# A nanobody against a Spo0E family helical surface

The starting design was a 114-residue nanobody, with all three CDR loops lying against a helical face of its target, the aspartyl-phosphate phosphatase Spo0E family protein from Blautia producta.

Target: MFPYAYRTQQEEEAERTRSVAMRDKELEIRIEDARQRLDRAITEKRGMQTIMALSQILDRLIEEHICINQNNAELVG

Starting binder: QVQLVESGGGLVQAGGSLRLSCAASGSTSSIDNMGWYRQAPGKQRELVAAIFFSGRIKYADSVKGRFTLSRDNAKNTVYLQMNSLKPEDTAVYYCNVYARGFYWGQGTQVTVSS

The two are predicted to dock like this:
Amino acid sequence: MFPYAYRTQQEEEAERTRSVAMRDKELEIRIEDARQRLDRAITEKRGMQTIMALSQILDRLIEEHICINQNNAELVG
Amino acid sequence: QVQLVESGGGLVQAGGSLRLSCAASGSTSSIDNMGWYRQAPGKQRELVAAIFFSGRIKYADSVKGRFTLSRDNAKNTVYLQMNSLKPEDTAVYYCNVYARGFYWGQGTQVTVSS
């Protein structure tokens, strides 16, 4: 018997829920930062190549957010 | 806040087609991603198709070649053209938008009979 294996099924689920919430929050911060960089580049008219590159960064972060939420599907509705 | 209105679901025979639409309203300037998810009874919700800010479109492997996602930016509306429908496509289809968080429509039922 492992000394620190006293966790119930409820405690394990709660820890999993907190871990997902931290990664969601971290990704939302990164997404907002990427969005602000993109918006600034558009406002400053930094050119299509720069705008597209920043758009692709935003896309990847949103895609990662989708994958995390899909892999933890208990958050539907 | 973003509000979503879905339409276009229904009952169709296997091999048939349906077109879903989802119109977004409200704070639409913050929309970074739009798409469709589906959920069958007793199963996990899965991504069907999404269009990203760059215009890139992602499809689930199970629908590639049969489903086509498109967007009308002037109307903030996405369409899902579903061809060659199979009974396995039977589900509630939900429109989804990412705009500083996820927003969901009420869902529209698609039923494909064999």
């Amino acid at each position: 018997m492992f000394p620190y294996a006293y966790r119930t099924q409820q405690e394990e689920e709660a820890e999993r829920t907190r871990s997902v919430a931290m990664r969601d929050k971290e990704l939302e911060i990164r997404i907002e930062d990427a969005r602000q960089r993109l918006d600034r580049a558009i406002t400053e008219k930094r050119g299509m190549q720069t705008i597209m590159a920043l758009s692709q960064i935003l896309d990847r972060l949103i895609e990662e957010h989708i994958c995390i939420n899909q892999n933890n599907a208990e958050l539907v509705g | 806040q973003v509000q979503l209105v879905e339409s276009g679901g229904g009952l169709v025979q296997a091999g048939g087609s349906l077109r879903l639409s989802c119109a977004a309203s409200g704070s639409t300037s913050s929309i970074d991603n739009m798409g469709w998810y589906r959920q069958a009874p007793g199963k996990q919700r899965e991504l069907v198709a999404a269009i990203f800010f760059s215009g890139r479109i992602k499809y689930a492997d199970s629908v590639k070649g049969r489903f086509t996602l498109s967007r009308d930016n002037a109307k903030n509306t996405v369409y899902l053209q579903m061809n060659s429908l199979k009974p396995e496509d039977t589900a509630v289809y939900y429109c989804n938008v990412y705009a500083r968080g996820f927003y969901w429509g009420q869902g529209t039922q698609v039923t494909v009979s064999s």

Numbering runs sequentially along each chain, with no antibody scheme. CDR1 met target Arg35 and Ile62, CDR2 gathered around target Asp59 and Glu63, and CDR3 reached from target Glu32 to Asn69. Every structure and outcome here was predicted by a model, and none was tested experimentally. Mutations always refer to the binder, and each variant was compared with the best design so far.

## The three loops on the helical face

Phe52→Ile replaced a ring that rested on target Asp59, Ile62, Glu63 and Ile66. The predicted verdict was strongly destabilizing for binding. The model could not place this variant reliably, suggesting that a shorter, branched side chain could not cover the same surface.

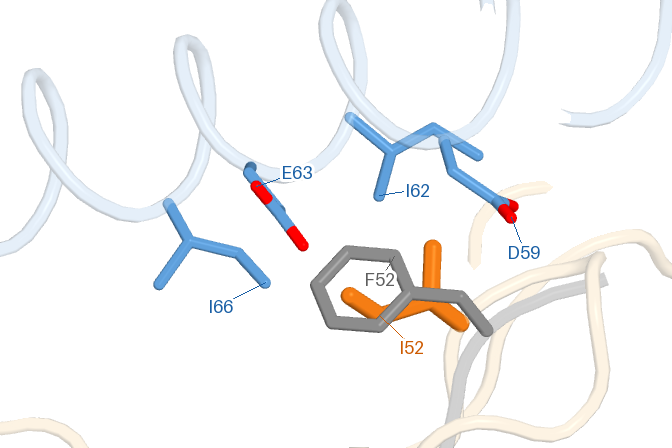
Phe52→Ile beside target Asp59, Ile62, Glu63 and Ile66, with the old side chain gray, the new one orange and target residues blue. Throughout, dashed lines are the polar contacts of just the one model drawn; the discussion ignores those that don't recur across predictions.

Asn33→Glu altered a contact with target Ile62. Predicted engagement was enhanced, and the mutation was kept. Glu33 touched both target Ile62 and Ile66, so its extra methylene probably mattered more than its charge.

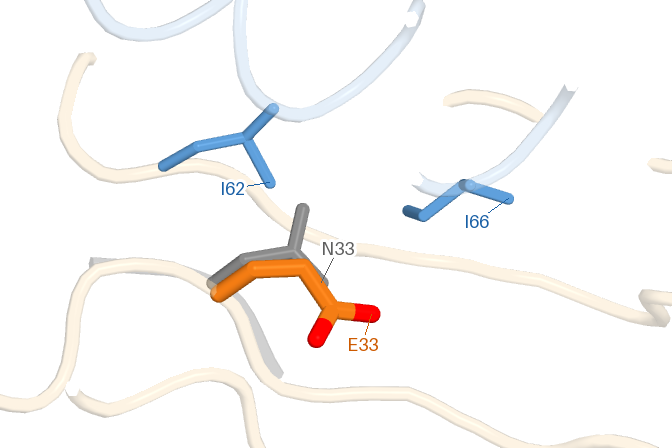
Asn33→Glu with target Ile62 and Ile66.

Arg100→Ile changed the residue that formed a salt bridge with target Glu32. In brief, the prediction was much worse. Ile100 only grazed that glutamate, and added contact between binder Asp32 and target Arg35 apparently could not repay the lost charge pair.

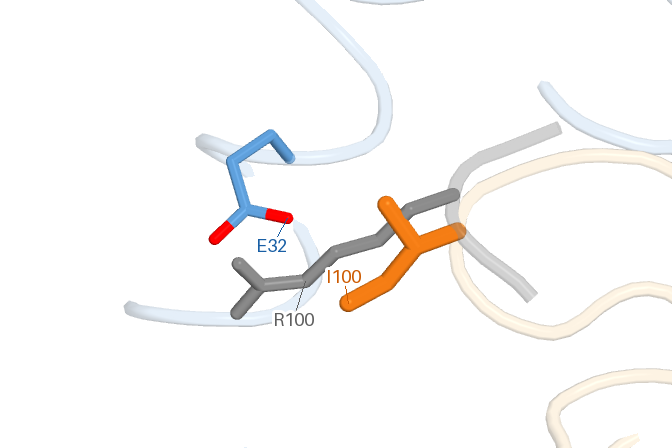
Arg100→Ile with target Glu32.

## CDR1 and CDR2 around target Arg35 and Asp59

Phe52→His + Phe53→Trp + Ser54→Tyr rebuilt the tip of CDR2. Beside the Phe52 patch, Phe53 had touched target Leu38, Ser55 and Leu58, and both it and Ser54 had hydrogen-bonded to target Asp59. Per the model, affinity probably fell sharply. No dependable binding geometry emerged; crowding was plausible, but no single mutation could be blamed.

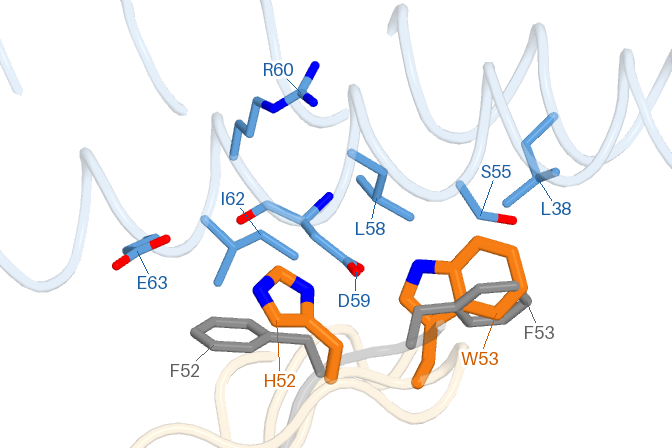
Phe53→Trp and Phe52→His overlaid on the earlier pose, near target Leu38, Ser55, Leu58, Asp59, Ile62 and Glu63.

Ser30→Tyr + Ile31→Val + Arg100→Leu changed two residues that by now only brushed target Arg35, plus the partner of target Glu32. Predicted affinity was lowered. Tyr30 reached target Arg35 and Asp39, while Val31 made no lasting contact. The Glu32 bridge vanished again, a likely cost, and CDR2 lost its target Leu58 contact and one backbone hydrogen bond to Asp59.

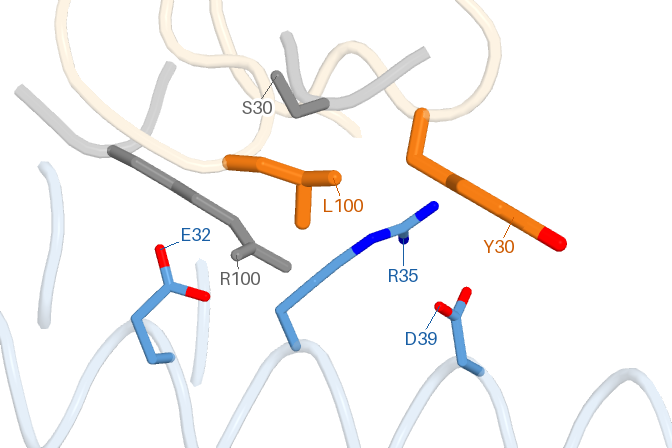
Ser30→Tyr and Arg100→Leu with target Glu32, Arg35 and Asp39.

Ile31→Asn + Phe52→Tyr + Arg56→Pro altered a marginal contact with target Arg35, the central ring and a salt bridge to target Glu63. Predicted binding went down steeply, and the placement became uncertain. Proline removes the charge and constrains the backbone, which made it a suspect, though an unproven one.

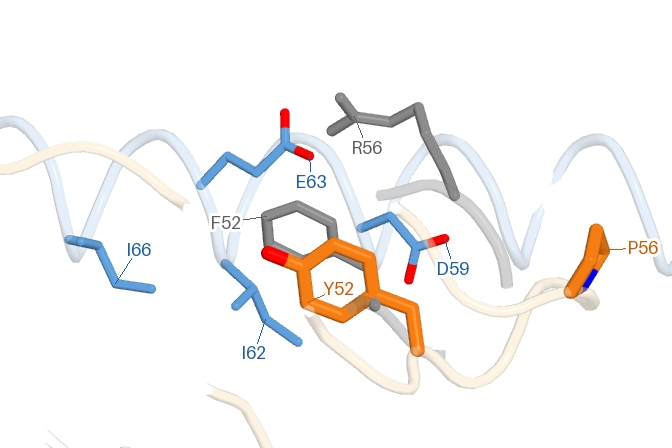
Phe52→Tyr and Arg56→Pro with target Asp59, Ile62, Glu63 and Ile66.

Glu33→Asp shortened the side chain lying on target Ile62 and Ile66. The computed verdict was severely destabilizing, with no trustworthy complex. Since the charge was unchanged, this supported the idea that position 33 needed reach.

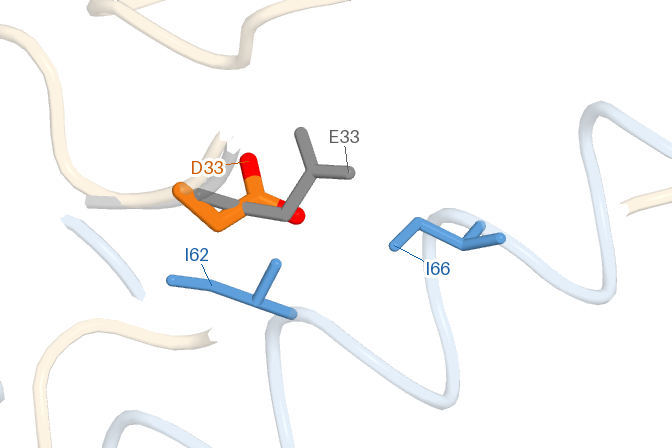
Glu33→Asp with target Ile62 and Ile66.

Ser30→Gly + Glu33→Gly + Phe53→Ile trimmed residues facing target Arg35, the two isoleucines and the Leu38 patch, respectively. Modelled engagement was impaired. Gly33 lost steady contact, and Ile53 retained only target Leu58 and the backbone bond to Asp59. Binder Ser29 and Asp32 gained contacts with target Arg35, apparently too little to offset the uncovered surface.

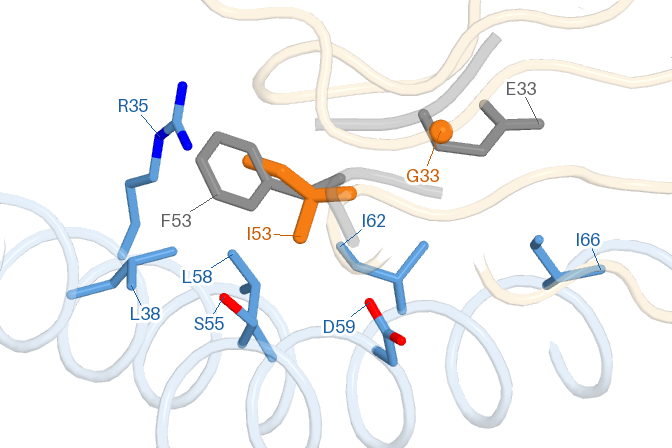
Phe53→Ile and Glu33→Gly among target Arg35, Leu38, Ser55, Leu58, Asp59, Ile62 and Ile66.

Asp32→Tyr + Lys58→Tyr replaced the salt-bridge partners of target Arg35 and Glu63; Asp32 had also touched target Ile62. In a word, the prediction was worse. Tyr32 lay against target Arg35, Leu38 and Leu58 and hydrogen-bonded to Asp39, but Tyr58 scarcely reached Glu63. Binder Arg100 also neared the like-charged target Arg35, and two rings lost target Ile66. The new contacts seemingly did not make up for these costs.

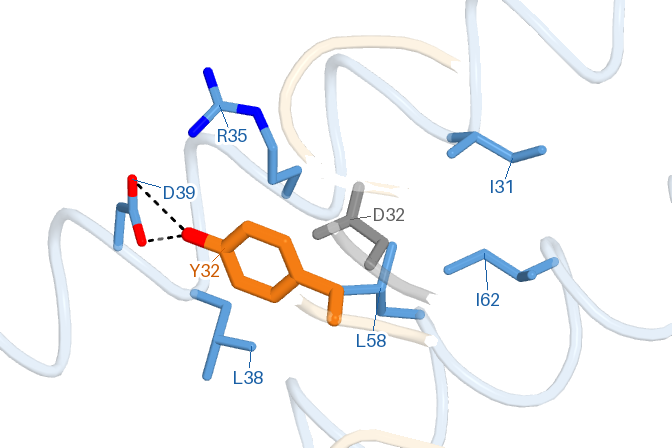
Asp32→Tyr with target Ile31, Arg35, Leu38, Asp39, Leu58 and Ile62.

Ile31→Leu + Phe52→Ile + Tyr98→Phe changed the light contact with target Arg35, the central ring and a tyrosine resting on target Ile31, Ile62 and His65. The model predicted a large loss of affinity and found no convincing pose. Ile52 had already done this alone, so little could be learned about its companions.

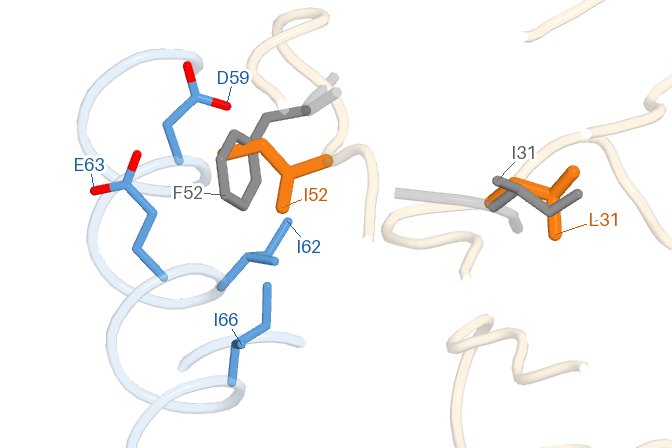
Phe52→Ile and Ile31→Leu, with target Asp59, Ile62, Glu63 and Ile66.

Ser30→Lys + Phe52→Tyr + Phe53→Val changed the serine near target Arg35 and both CDR2 rings flanking target Asp59. Predicted affinity was raised, and all three were carried forward. Lys30 formed a salt bridge with target Asp39, despite lying against the positive Arg35. Tyr52 touched target Asp59 and Glu63, while Val53 kept Ser55, Leu58 and the backbone bond to Asp59.

The pose also shifted: framework Tyr37 met target Gln70, and framework Arg45 made backbone hydrogen bonds with target Gln70 and Asn71. The new bridge and the reseating may both have helped, but credit belonged to the set.

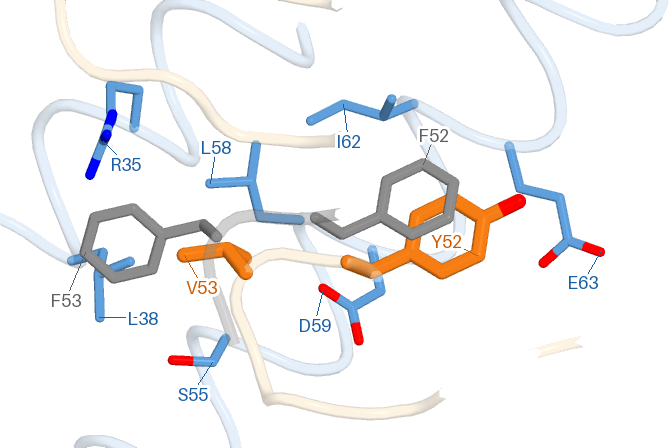
Phe53→Val and Phe52→Tyr among target Arg35, Leu38, Ser55, Leu58, Asp59, Ile62 and Glu63.

## CDR3 and the surface from target Asp59 to Asn69

Phe102→Met replaced the ring covering target His65, Ile66 and Asn69. Predicted binding dropped sharply. The model settled on no reliable arrangement, leaving no contacts to explain why.

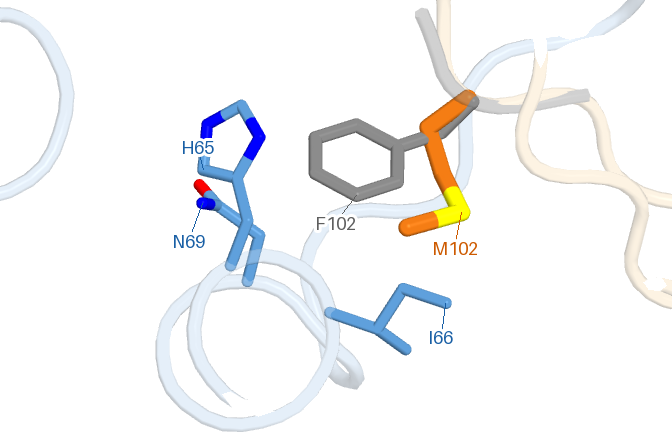
Phe102→Met overlaid on the earlier pose, with target His65, Ile66 and Asn69.

Arg56→Asn changed one of the two residues bridging to target Glu63. The predicted verdict was heavily destabilizing, and the docking was uncertain. Asparagine is short and neutral, and binder Lys58 alone apparently could not secure this site.

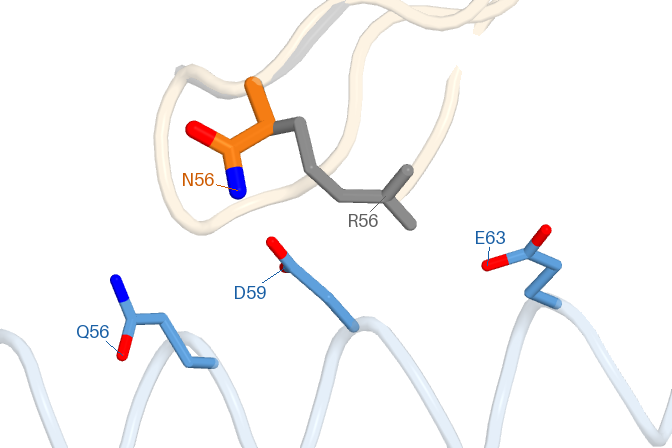
Arg56→Asn overlaid on the earlier pose, with target Gln56, Asp59 and Glu63.

Glu33→Asp + Tyr52→Asn + Phe102→Trp altered contacts with target Ile62 and Ile66, Asp59 and Glu63, and the His65 patch, respectively. Engagement was expected to be badly impaired, and no credible pose appeared. Asp33 had been costly alone in an earlier design, so the other two could not be judged separately.

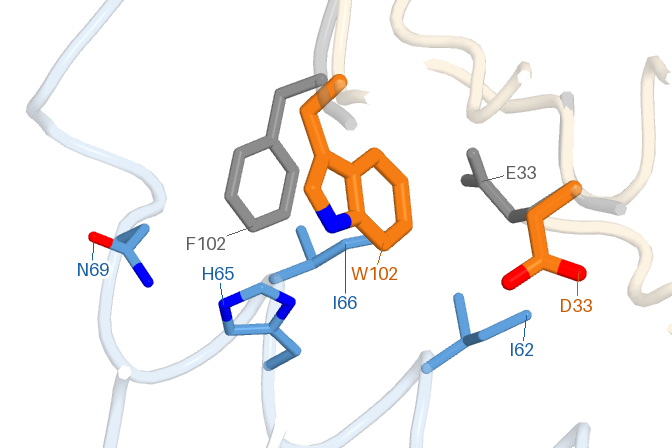
Phe102→Trp and Glu33→Asp overlaid on the earlier pose, with target Ile62, His65, Ile66 and Asn69.

Lys30→Ser + Val53→Pro changed the partner of target Asp39 and the residue whose backbone bonded to target Asp59. In short, the prediction was far worse, with the binder's position unresolved. Serine cannot form a salt bridge and proline has no backbone NH to donate, so either loss could have contributed.

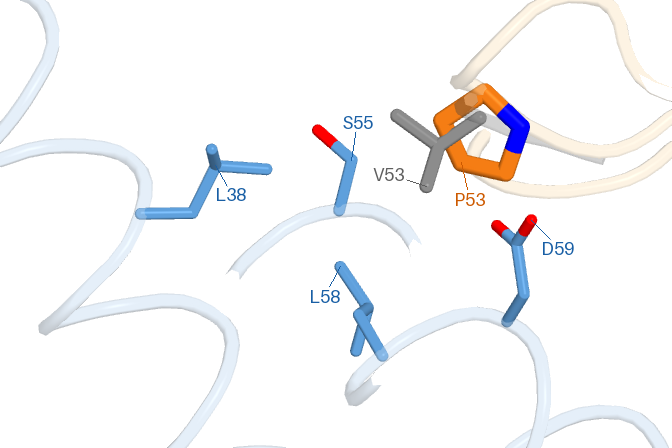
Val53→Pro overlaid on the earlier pose, with target Leu38, Ser55, Leu58 and Asp59.

Ser29→Tyr + Phe102→Met paired a position that no longer had steady target contact with the one covering target His65, Ile66 and Asn69. Per the model, affinity probably rose, and both were kept. Met102 held the same three contacts, Tyr29 made no consistent ones, and binder Trp104 lost target Ala73. Because Met102 alone had fared so poorly in the same background, Tyr29 evidently made the difference, although the contacts did not explain how.

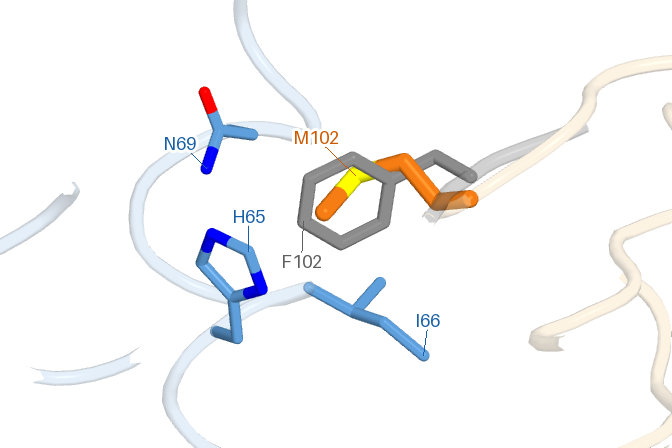
Phe102→Met with target His65, Ile66 and Asn69.

## Side chains facing target Asp59 and Ile66

Tyr52→Lys replaced the ring lying on target Asp59 and Glu63. Predicted affinity was greatly lowered. Lys52 touched only Asp59, binder Lys30 lost its bridge to target Asp39, and binder Glu33 left target Ile66 and approached the like-charged Asp59. Even between two acids, a broad ring seemed more useful than a positive charge.

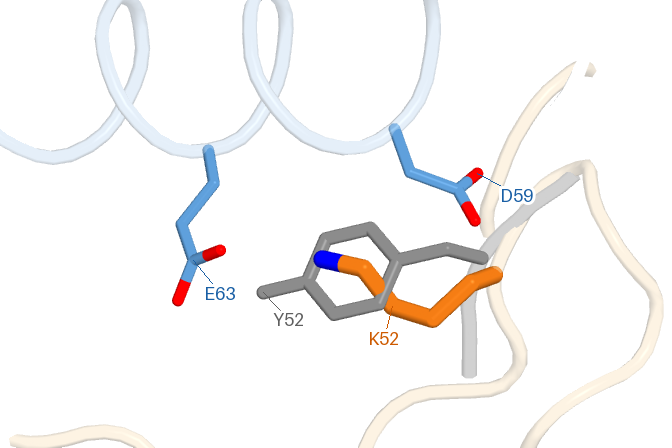
Tyr52→Lys with target Asp59 and Glu63.

Tyr52→His put a smaller ring over the same two acids. Predicted binding went far down. His52 kept only target Asp59, and the pose shifted. Binder Arg56 gained a bridge to Asp59, but Glu33 again traded target Ile66 for proximity to that acid, and framework contacts with target Asn71 disappeared. Ring size therefore seemed to matter too.

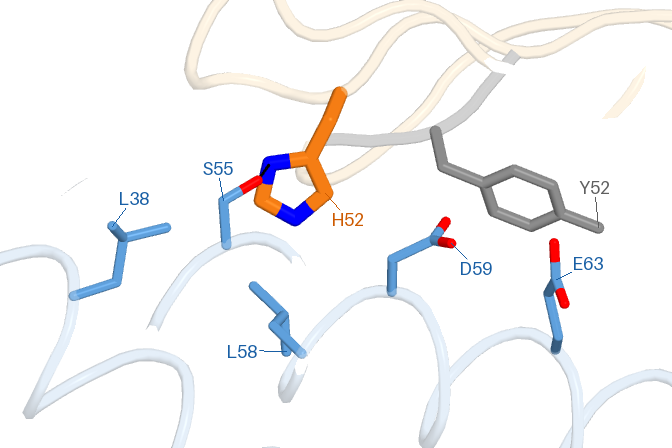
Tyr52→His with target Leu38, Ser55, Leu58, Asp59 and Glu63.

Met102→Arg placed a charge against target His65, Ile66 and Asn69. The computed verdict was strongly destabilizing. Arg102 retained only Ile66, while binder Glu33 lost target Ile62 and binder Tyr37 lost target Ile66. A charged group probably suited this partly hydrophobic patch poorly.

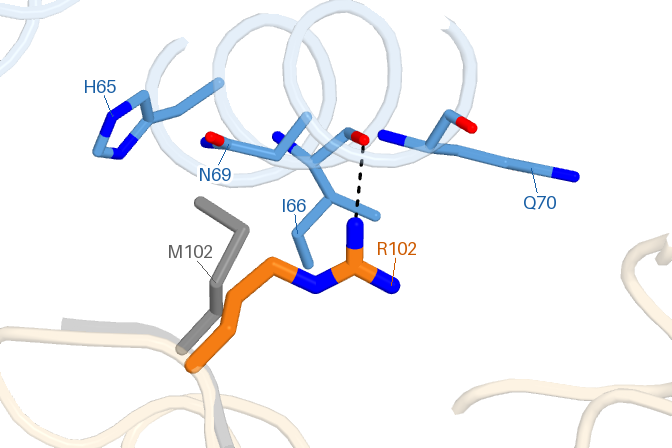
Met102→Arg with target His65, Ile66, Asn69 and Gln70.

## What this target wants

The best design overall carried Ser29→Tyr + Ser30→Lys + Asn33→Glu + Phe52→Tyr + Phe53→Val + Phe102→Met. It was predicted to bind far better than the start, with a confidently modelled interface.

Final binder: QVQLVESGGGLVQAGGSLRLSCAASGSTYKIDEMGWYRQAPGKQRELVAAIYVSGRIKYADSVKGRFTLSRDNAKNTVYLQMNSLKPEDTAVYYCNVYARGMYWGQGTQVTVSS

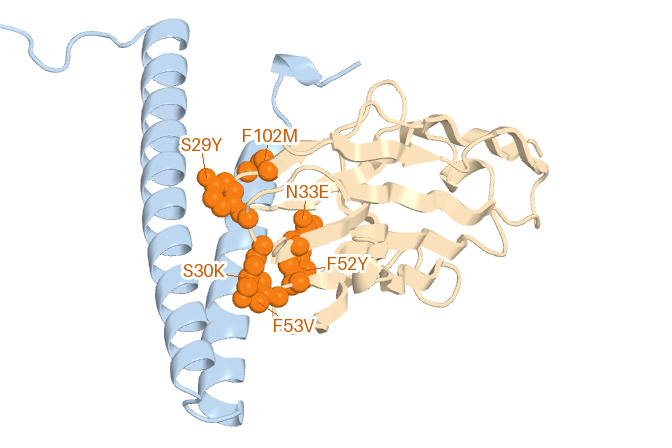
The final complex, with the target pale blue, the binder pale orange and side chains that differ from the start as orange spheres.

The predictions favored covering target Ile62 and Ile66 with binder Glu33, Tyr98 and an uncharged residue at 102, either phenylalanine or, alongside Tyr29, methionine. Position 52 did best with a six-membered aromatic ring. Position 53 could be as small as valine in the right combination, with its backbone and Ser54 hydrogen-bonding to target Asp59. Framework contacts extended the interface to target Gln70 and Asn71.

Around this core, the predictions favored complementary charges: binder Arg56 and Lys58 for target Glu63, Arg100 for target Glu32, Asp32 for target Arg35 and Lys30 for target Asp39. The two arginines had the clearest support, since each was replaced alone. The model disfavored removing those bridges, shortening residue 33, putting isoleucine, lysine or histidine at 52, and placing arginine at 102. Proline in CDR2 also looked best avoided, though it was only tried in combinations.